# Designing a nanobody against a Salmonella DUF2635 protein

The target is a DUF2635 domain-containing protein from Salmonella enterica: MKTFFIKPAPGRMVRDPDTLEFLQPDGEEKPFTPYWCRRLDDGDVIEFDPNEAQPAVTAGKAKAAVVTAADVEKSA

The starting binder is a nanobody (VHH): QVQLVESGGGLVQAGGSLRLSCAASGSSFTLNFAGWYRQAPGKQREVVATSTLLKLTMYADSVKGRFTISRDNDKNTVDLQMNNLKPEDTADYYCRAVTIDLRDNILKYWGQGTQVTVSS

Folding the sequences together gives this model.
Amino acid sequence: MKTFFIKPAPGRMVRDPDTLEFLQPDGEEKPFTPYWCRRLDDGDVIEFDPNEAQPAVTAGKAKAAVVTAADVEKSA
Amino acid sequence: QVQLVESGGGLVQAGGSLRLSCAASGSSFTLNFAGWYRQAPGKQREVVATSTLLKLTMYADSVKGRFTISRDNDKNTVDLQMNNLKPEDTADYYCRAVTIDLRDNILKYWGQGTQVTVSS
């Protein structure tokens, strides 16, 4: 079973239909299912690499890349 | 702003191959989701293939093993290789993308579509 790491997109609250709980703001590992894939399509969740340091932690790399893409911290 | 331009559609005989290409102009590093959808006459639009930011893929059951989605993040393109085409694959094919801009706005895009016709 494939899995991926997702978090709510800015300003969104997303409920897991199996647990009935809201997805944690910092993200969670979830199975890559049609349900979660549709949430990507809807723009309700975003995928992230849990092995990448947060932009602030890897300031040089993340700040340069985020300035061109998302230089502000991901705060909803 | 992101614009999606599809190409590669056309007429092909059953068993043949086509490669669809979708170019996303406007260079977005937050292209969170990309995919191909299709809509046959009189039917609802359906997902064909999807590719996530980290390149996980999902396919409709009817195309598994025949279609392959791929993305080139350097060129912001999303291609759909279609092999062993069948008349039932005849449809308008639409590129789909979801991105997040620098202001954390969630932006969703559709291309204009490209027609694929598979004759028997």

Residues are numbered sequentially along each chain, not by an antibody scheme. Every complex here is a computed model, and every binding outcome is a prediction drawn from it.

The site centres on a target helix bearing Cys37, Leu40 and the acidic pair Asp41 and Asp42, followed by a strand bearing Ile46 and Glu47. In the starting model, the binder's CDR1 touches both helix and strand. CDR2 meets target Glu47, Phe4 and Phe32, while CDR3 reaches from the acidic pair to the target loop around Ala9 and Pro10. Each round mutates the current lead, the best design so far.

## Round 1: L56M

L56M scores level with the starting design, which remains the current lead. Binder Leu56 lies against target Phe4 and Phe32. Methionine keeps the Phe32 contact and trades Phe4 for target Lys2, so a more flexible nonpolar chain seems acceptable here.

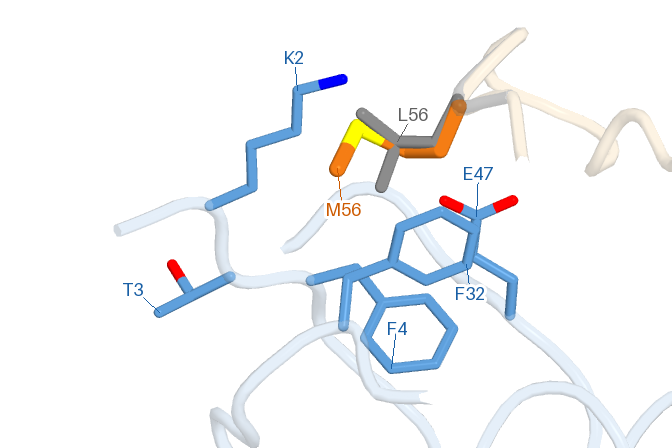
L56M beside target Lys2, Phe4 and Phe32, with the old side chain gray, the new one orange and target residues blue. In every panel, a dashed line is a polar contact in that particular model; only those that persist from model to model count as bonds in the text.

## Round 2: F33Y, D104P

Together, F33Y and D104P score about the same as the current lead and are not kept. Binder Phe33 touches target Cys37, Leu40 and Asp41, whereas tyrosine reaches only the last two. Proline at 104 meets target Pro10, as aspartate does. Elsewhere, binder Asn32 loses its hydrogen bond to the target Val45 backbone, and binder Ile106 leaves target Arg12, with no evident net cost.

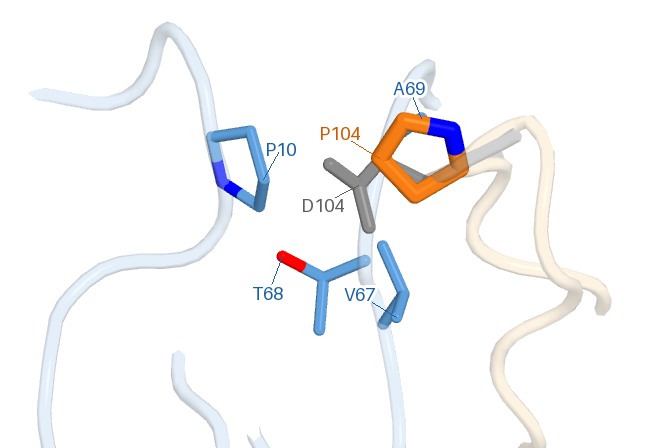
D104P near target Pro10, with the old binder overlaid on the new pose.

## Round 3: F29L, L56I, T57V, L102E

The set F29L, L56I, T57V and L102E scores below the current lead. Binder positions 29 and 102 make no stable target contact before or after, and Ile56 still meets target Phe4 and Phe32. The backbone hydrogen bond from binder Thr57 to target Lys2 gives way to a glancing contact. That loss may contribute, but its effect cannot be separated from the other changes.

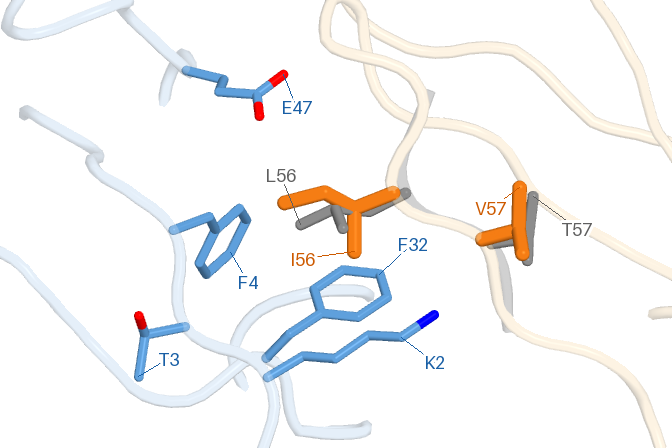
L56I and T57V near target Lys2, Phe4 and Phe32.

## Round 4: D101S, D104P

With D101S and D104P, the design scores above the current lead and replaces it. Binder position 101 has no lasting target contact in either form, and Pro104 keeps the contact with target Pro10. Binder Ile106 trades target Arg12 for Ile46, binder Lys108 no longer sits near the like charge of Arg12, and binder Thr57 loses its bond to target Lys2.

Removing negative charge may suit this acidic site, and proline may stiffen CDR3. Both are inferences, and neither mutation is tested alone.

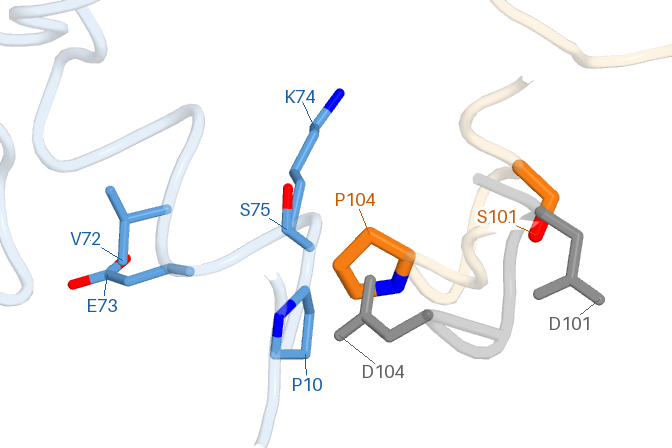
D104P and D101S, shown with target Pro10 and Val72 to Ser75.

## Round 5: M58T

M58T scores on a par with the current lead and is not adopted. Binder Met58 spans target Phe32, Thr33, Pro34 and Cys37, while the shorter threonine reaches only Phe32. The pose shifts, and binder Thr50 also leaves Cys37. The broader contact apparently adds little to predicted binding.

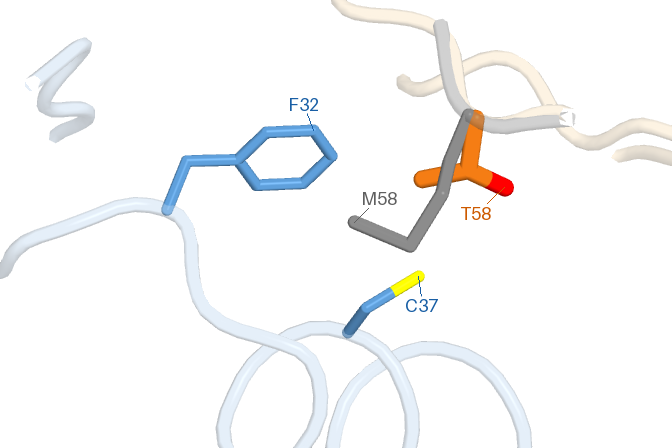
M58T near target Phe32 and Cys37, with the old binder overlaid on the new pose.

## Round 6: N32R, F33I, R96K, I106L

Combining N32R, F33I, R96K and I106L gives a design that scores far below the current lead. Binder Asn32 hydrogen-bonds to the backbone of target Val45 and Glu47; in a shifted pose, arginine turns to target Leu40 and Asp41 instead. Binder Ile33 loses phenylalanine's hold on the helix, Leu106 only grazes the target, and Lys96 moves its position's salt bridge from target Asp41 to Asp42. A new salt bridge from Arg32 to Asp41 does not appear to offset these disruptions.

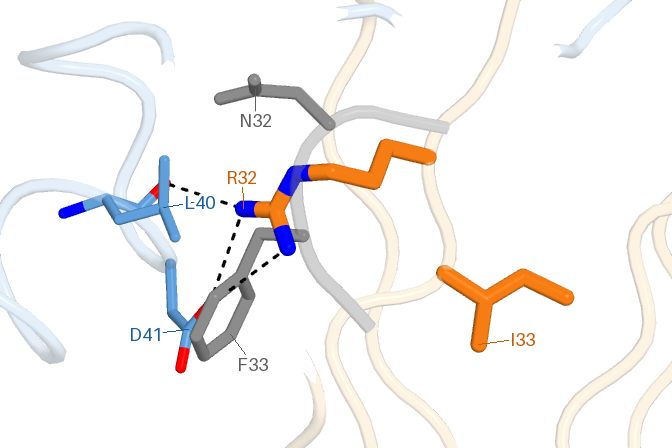
N32R and F33I near target Leu40 and Asp41, with the old binder overlaid on the new pose.

## Round 7: P104Y, K108Y

P104Y with K108Y scores below the current lead. The pose shifts, yet binder Tyr104 still meets target Pro10, and binder Tyr108 keeps the hydrogen bond to the target Asp42 backbone while also resting against that residue. The contacts do not explain the drop, though losing proline's rigidity or lysine's positive charge could matter.

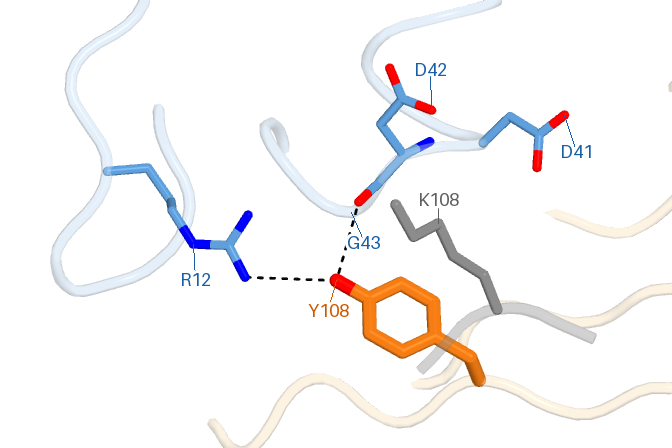
K108Y among target Arg12, Asp41, Asp42 and Gly43.

## Round 8: N32D, F33W, L54Q, L56E

The variant carrying N32D, F33W, L54Q and L56E scores far below the current lead. It cannot be placed reliably on the target, so we reason from the old contacts. Binder Asp32 would bring negative charge near target Glu47, and binder Glu56 would set a charge against target Phe4 and Phe32. Tryptophan might also crowd the helix, and glutamine removes a nonpolar contact with target Glu47 and Asp49.

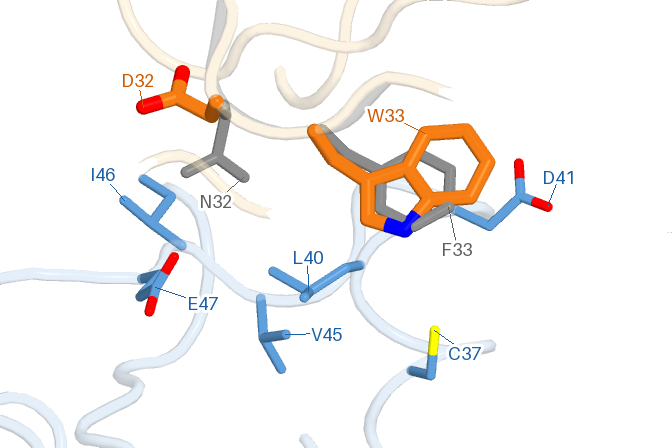
F33W and N32D overlaid on the earlier pose, near target Leu40, Asp41 and Glu47.

## Round 9: R96Y, P104N

R96Y plus P104N scores far below the current lead. Binder Arg96 forms a salt bridge with target Asp41 and a hydrogen bond to its backbone. Tyrosine still hydrogen-bonds to Asp41 but cannot pair with its charge. Binder Asn104 retains the contact with target Pro10, so the missing salt bridge is the likelier cause, although the loss of proline may add to it.

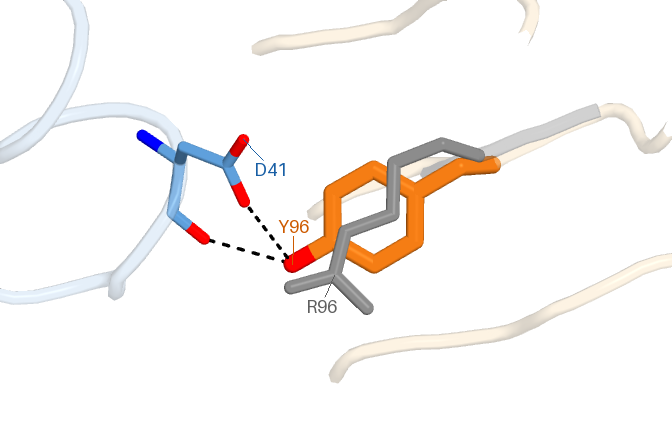
R96Y beside target Asp41.

## Round 10: T52K, L56S

After T52K and L56S, the design scores far below the current lead, and its placement is uncertain. Binder Thr52 fits against target Phe32 and Leu40 while hydrogen-bonding to target Glu47. Lysine complements that glutamate in charge but is probably too long for the space. Serine at 56 also offers little nonpolar surface to target Phe4 and Phe32.

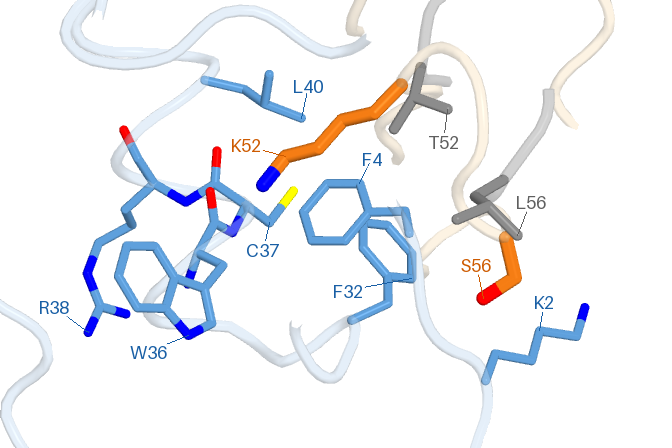
T52K and L56S overlaid on the earlier pose, near target Phe4, Phe32, Cys37 and Leu40.

## Round 11: V98T

On its own, V98T scores far below the current lead. Binder Val98 rests against target Asp41, and the variant yields no dependable complex. Threonine has nearly the same shape, with a hydroxyl in place of a methyl group. Burying that hydroxyl may be costly, or it may disturb the hydrogen bonds around Asp41. A charged target residue does not need every neighbour to be polar.

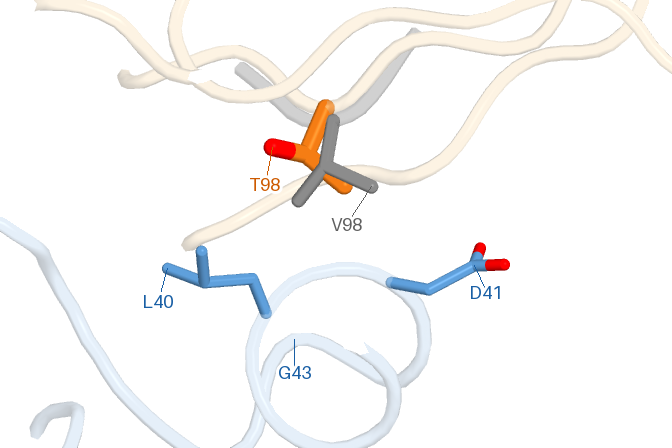
V98T overlaid on the earlier pose, near target Leu40, Asp41 and Gly43.

## Round 12: F33L

F33L scores about even with the current lead, so phenylalanine stays. Despite a shift in pose, leucine preserves the contacts with target Leu40 and Asp41, and binder Lys108 gains packing against target Asp42. An aromatic ring seems dispensable at binder position 33 if another nonpolar group reaches the helix.

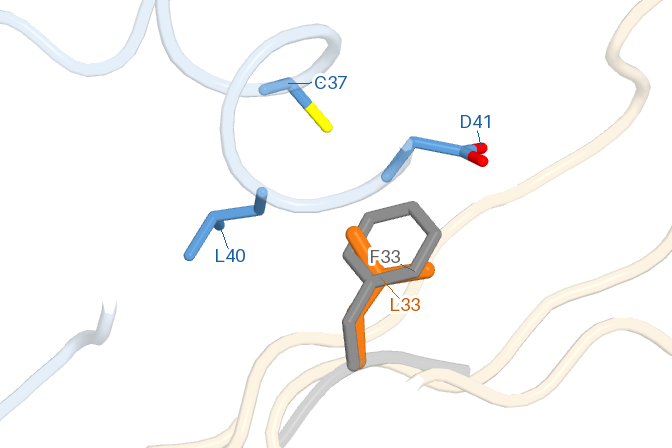
F33L near target Cys37, Leu40 and Asp41, with the old binder overlaid on the new pose.

## Round 13: L56D, T57S, P104K, I106L

L56D, T57S, P104K and I106L together score far below the current lead. Binder Asp56 gains a salt bridge to target Lys2, but it loses target Phe4 and approaches the like charge of target Glu47. Binder Lys104 leaves target Pro10, binder Leu106 leaves target Ala9, and position 57 remains marginal. The pose shifts, and binder Thr52 parts from target Leu40. Repulsion and lost packing plausibly outweigh the new ion pair.

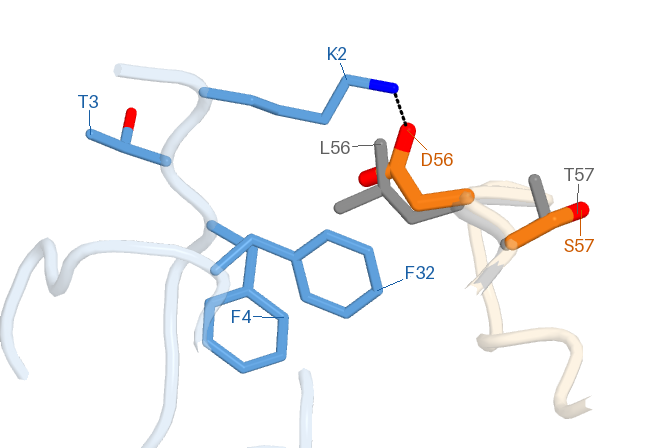
L56D and T57S near target Lys2, Phe4 and Phe32, with the old binder overlaid on the new pose.

## Round 14: T30S, M58T, I100L, I106V

The set T30S, M58T, I100L and I106V scores above the current lead, and all four are carried forward. Binder position 30 stays off the target, and Leu100 keeps the contact with target Ile46. Binder Thr58 retains only target Phe32, and binder Val106 only target Gly43.

In the shifted pose, binder Leu53 gains packing against target Glu47, as does binder Lys108 against target Asp42. Smaller side chains may let the binder settle differently. No single mutation earns the credit, and M58T alone is neutral in round 5.

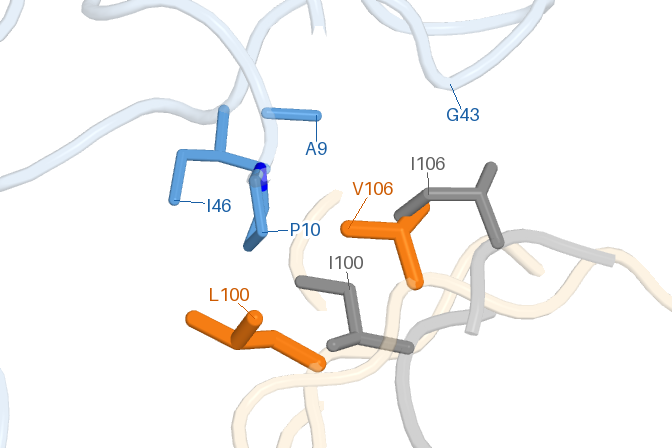
I106V and I100L near target Ala9, Pro10, Gly43 and Ile46.

## Round 15: T52H

T52H scores far below the current lead, with no trustworthy model of the complex. Unlike round 10, this isolates binder position 52. Histidine can form hydrogen bonds, but its ring probably cannot fit where threonine sits among target Phe32, Leu40 and Glu47.

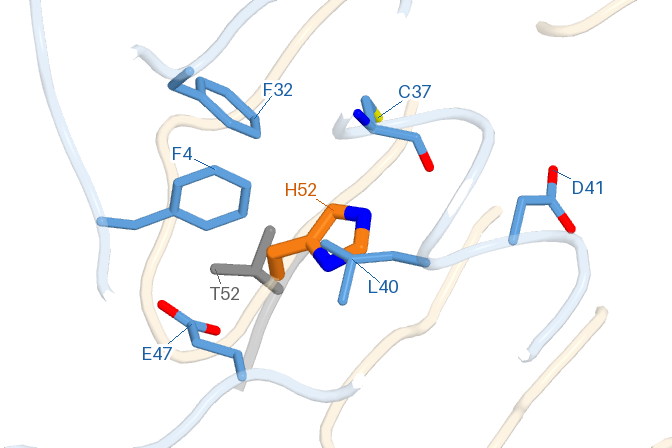
T52H overlaid on the earlier pose, near target Phe32, Leu40 and Glu47.

## Round 16: N32T, F33Y, V98I, K108G

With N32T, F33Y, V98I and K108G, the design scores far below the current lead. Its pose is unresolved. In the current lead, binder Asn32 and Lys108 hydrogen-bond to the backbones of target Glu47 and Asp42 respectively, and both bonds are put at risk. Isoleucine at 98 may crowd target Asp41. F33Y is a weaker suspect, since it belongs to the neutral pair in round 2.

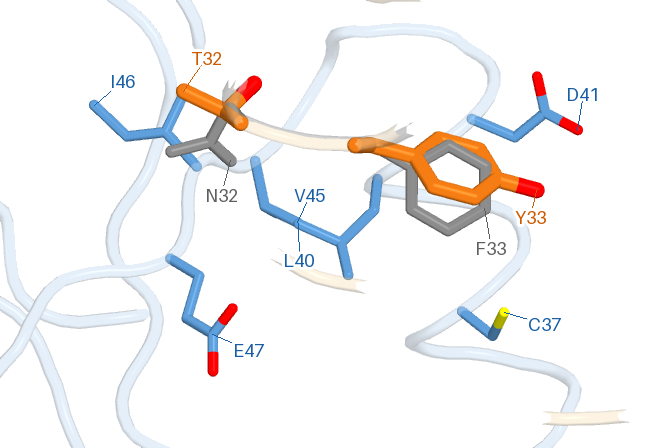
F33Y and N32T overlaid on the earlier pose, near target Leu40, Asp41, Ile46 and Glu47.

## Round 17: S101D

S101D scores above the current lead and is kept. It restores the starting residue at binder position 101, where neither serine nor aspartate holds a target contact. The pose shifts, but the contacts offer no explanation. The result cautions against attributing the gain in round 4 to removal of this charge.

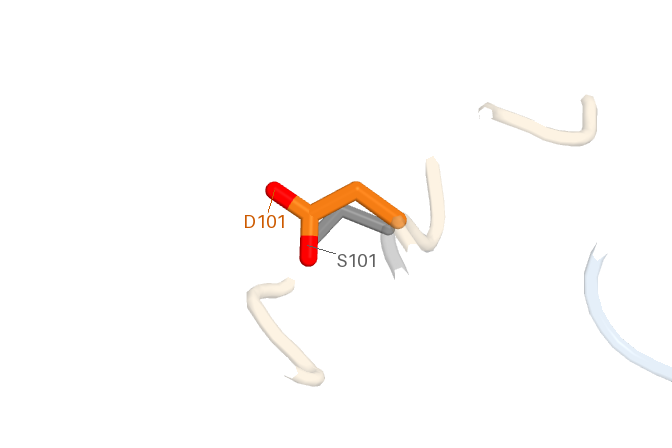
S101D, with the old binder overlaid on the new pose and no target residue near enough to draw.

## Round 18: T52L, L54K, P104Y, V106Q

The combination of T52L, L54K, P104Y and V106Q scores far below the current lead and gives no reliable pose. Binder Leu52 cannot reproduce threonine's side-chain hydrogen bond to target Glu47, and like lysine and histidine it adds bulk. Binder Gln106 would put a longer polar chain against target Ala9 and Gly43. Any attraction between binder Lys54 and target Glu47 or Asp49 is not enough to rescue the set.

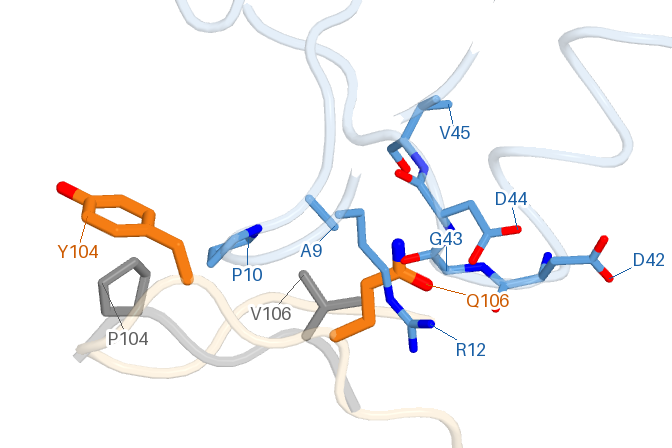
V106Q and P104Y overlaid on the earlier pose, near target Ala9, Pro10 and Gly43.

## What this target wants from a binder

The best design overall comes from round 17: QVQLVESGGGLVQAGGSLRLSCAASGSSFSLNFAGWYRQAPGKQREVVATSTLLKLTTYADSVKGRFTISRDNDKNTVDLQMNNLKPEDTADYYCRAVTLDLRPNVLKYWGQGTQVTVSS

It differs from the start by T30S, M58T, I100L, D104P and I106V. It scores far above the starting design, and its interface is predicted with confidence.

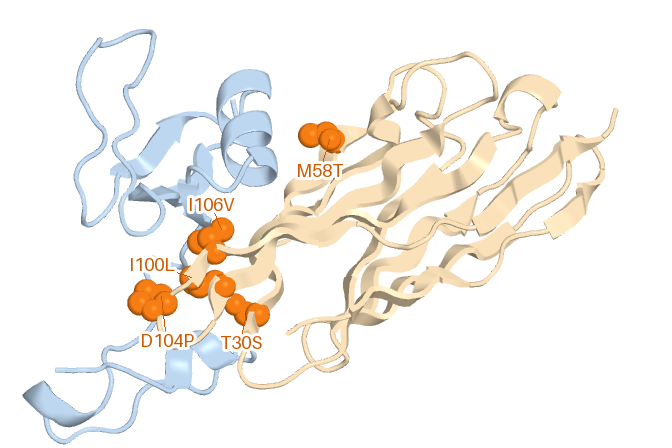
The final complex, with the target pale blue, the binder pale orange and side chains that differ from the start as orange spheres.

The predictions favor preserving two anchors. Around target Asp41, they favor a salt bridge from binder Arg96, a nonpolar Val98, and phenylalanine or leucine at 33. Binder Tyr37 adds a hydrogen bond there, though it is never varied. Around target Glu47, they favor the small, hydrogen-bonding Thr52, supported by binder Asn32 and the backbones of binder Leu53 and Leu54.

At the edges, the favored design offers nonpolar side chains: Leu56 against target Phe4 and Phe32, Leu100 against target Ile46, Pro104 against target Pro10, and Val106 against target Ala9 and Gly43. Binder Lys108 bonds to the target Asp42 backbone, and a short side chain suffices at 58.

The predictions disfavor bulk at binder position 52 and a hydroxyl at 98, each supported by a single mutation. Less directly, they disfavor acidic residues at 56 and the replacement of Asn32 or Arg96. Overall, they favor leaving the anchors intact and making modest changes around them.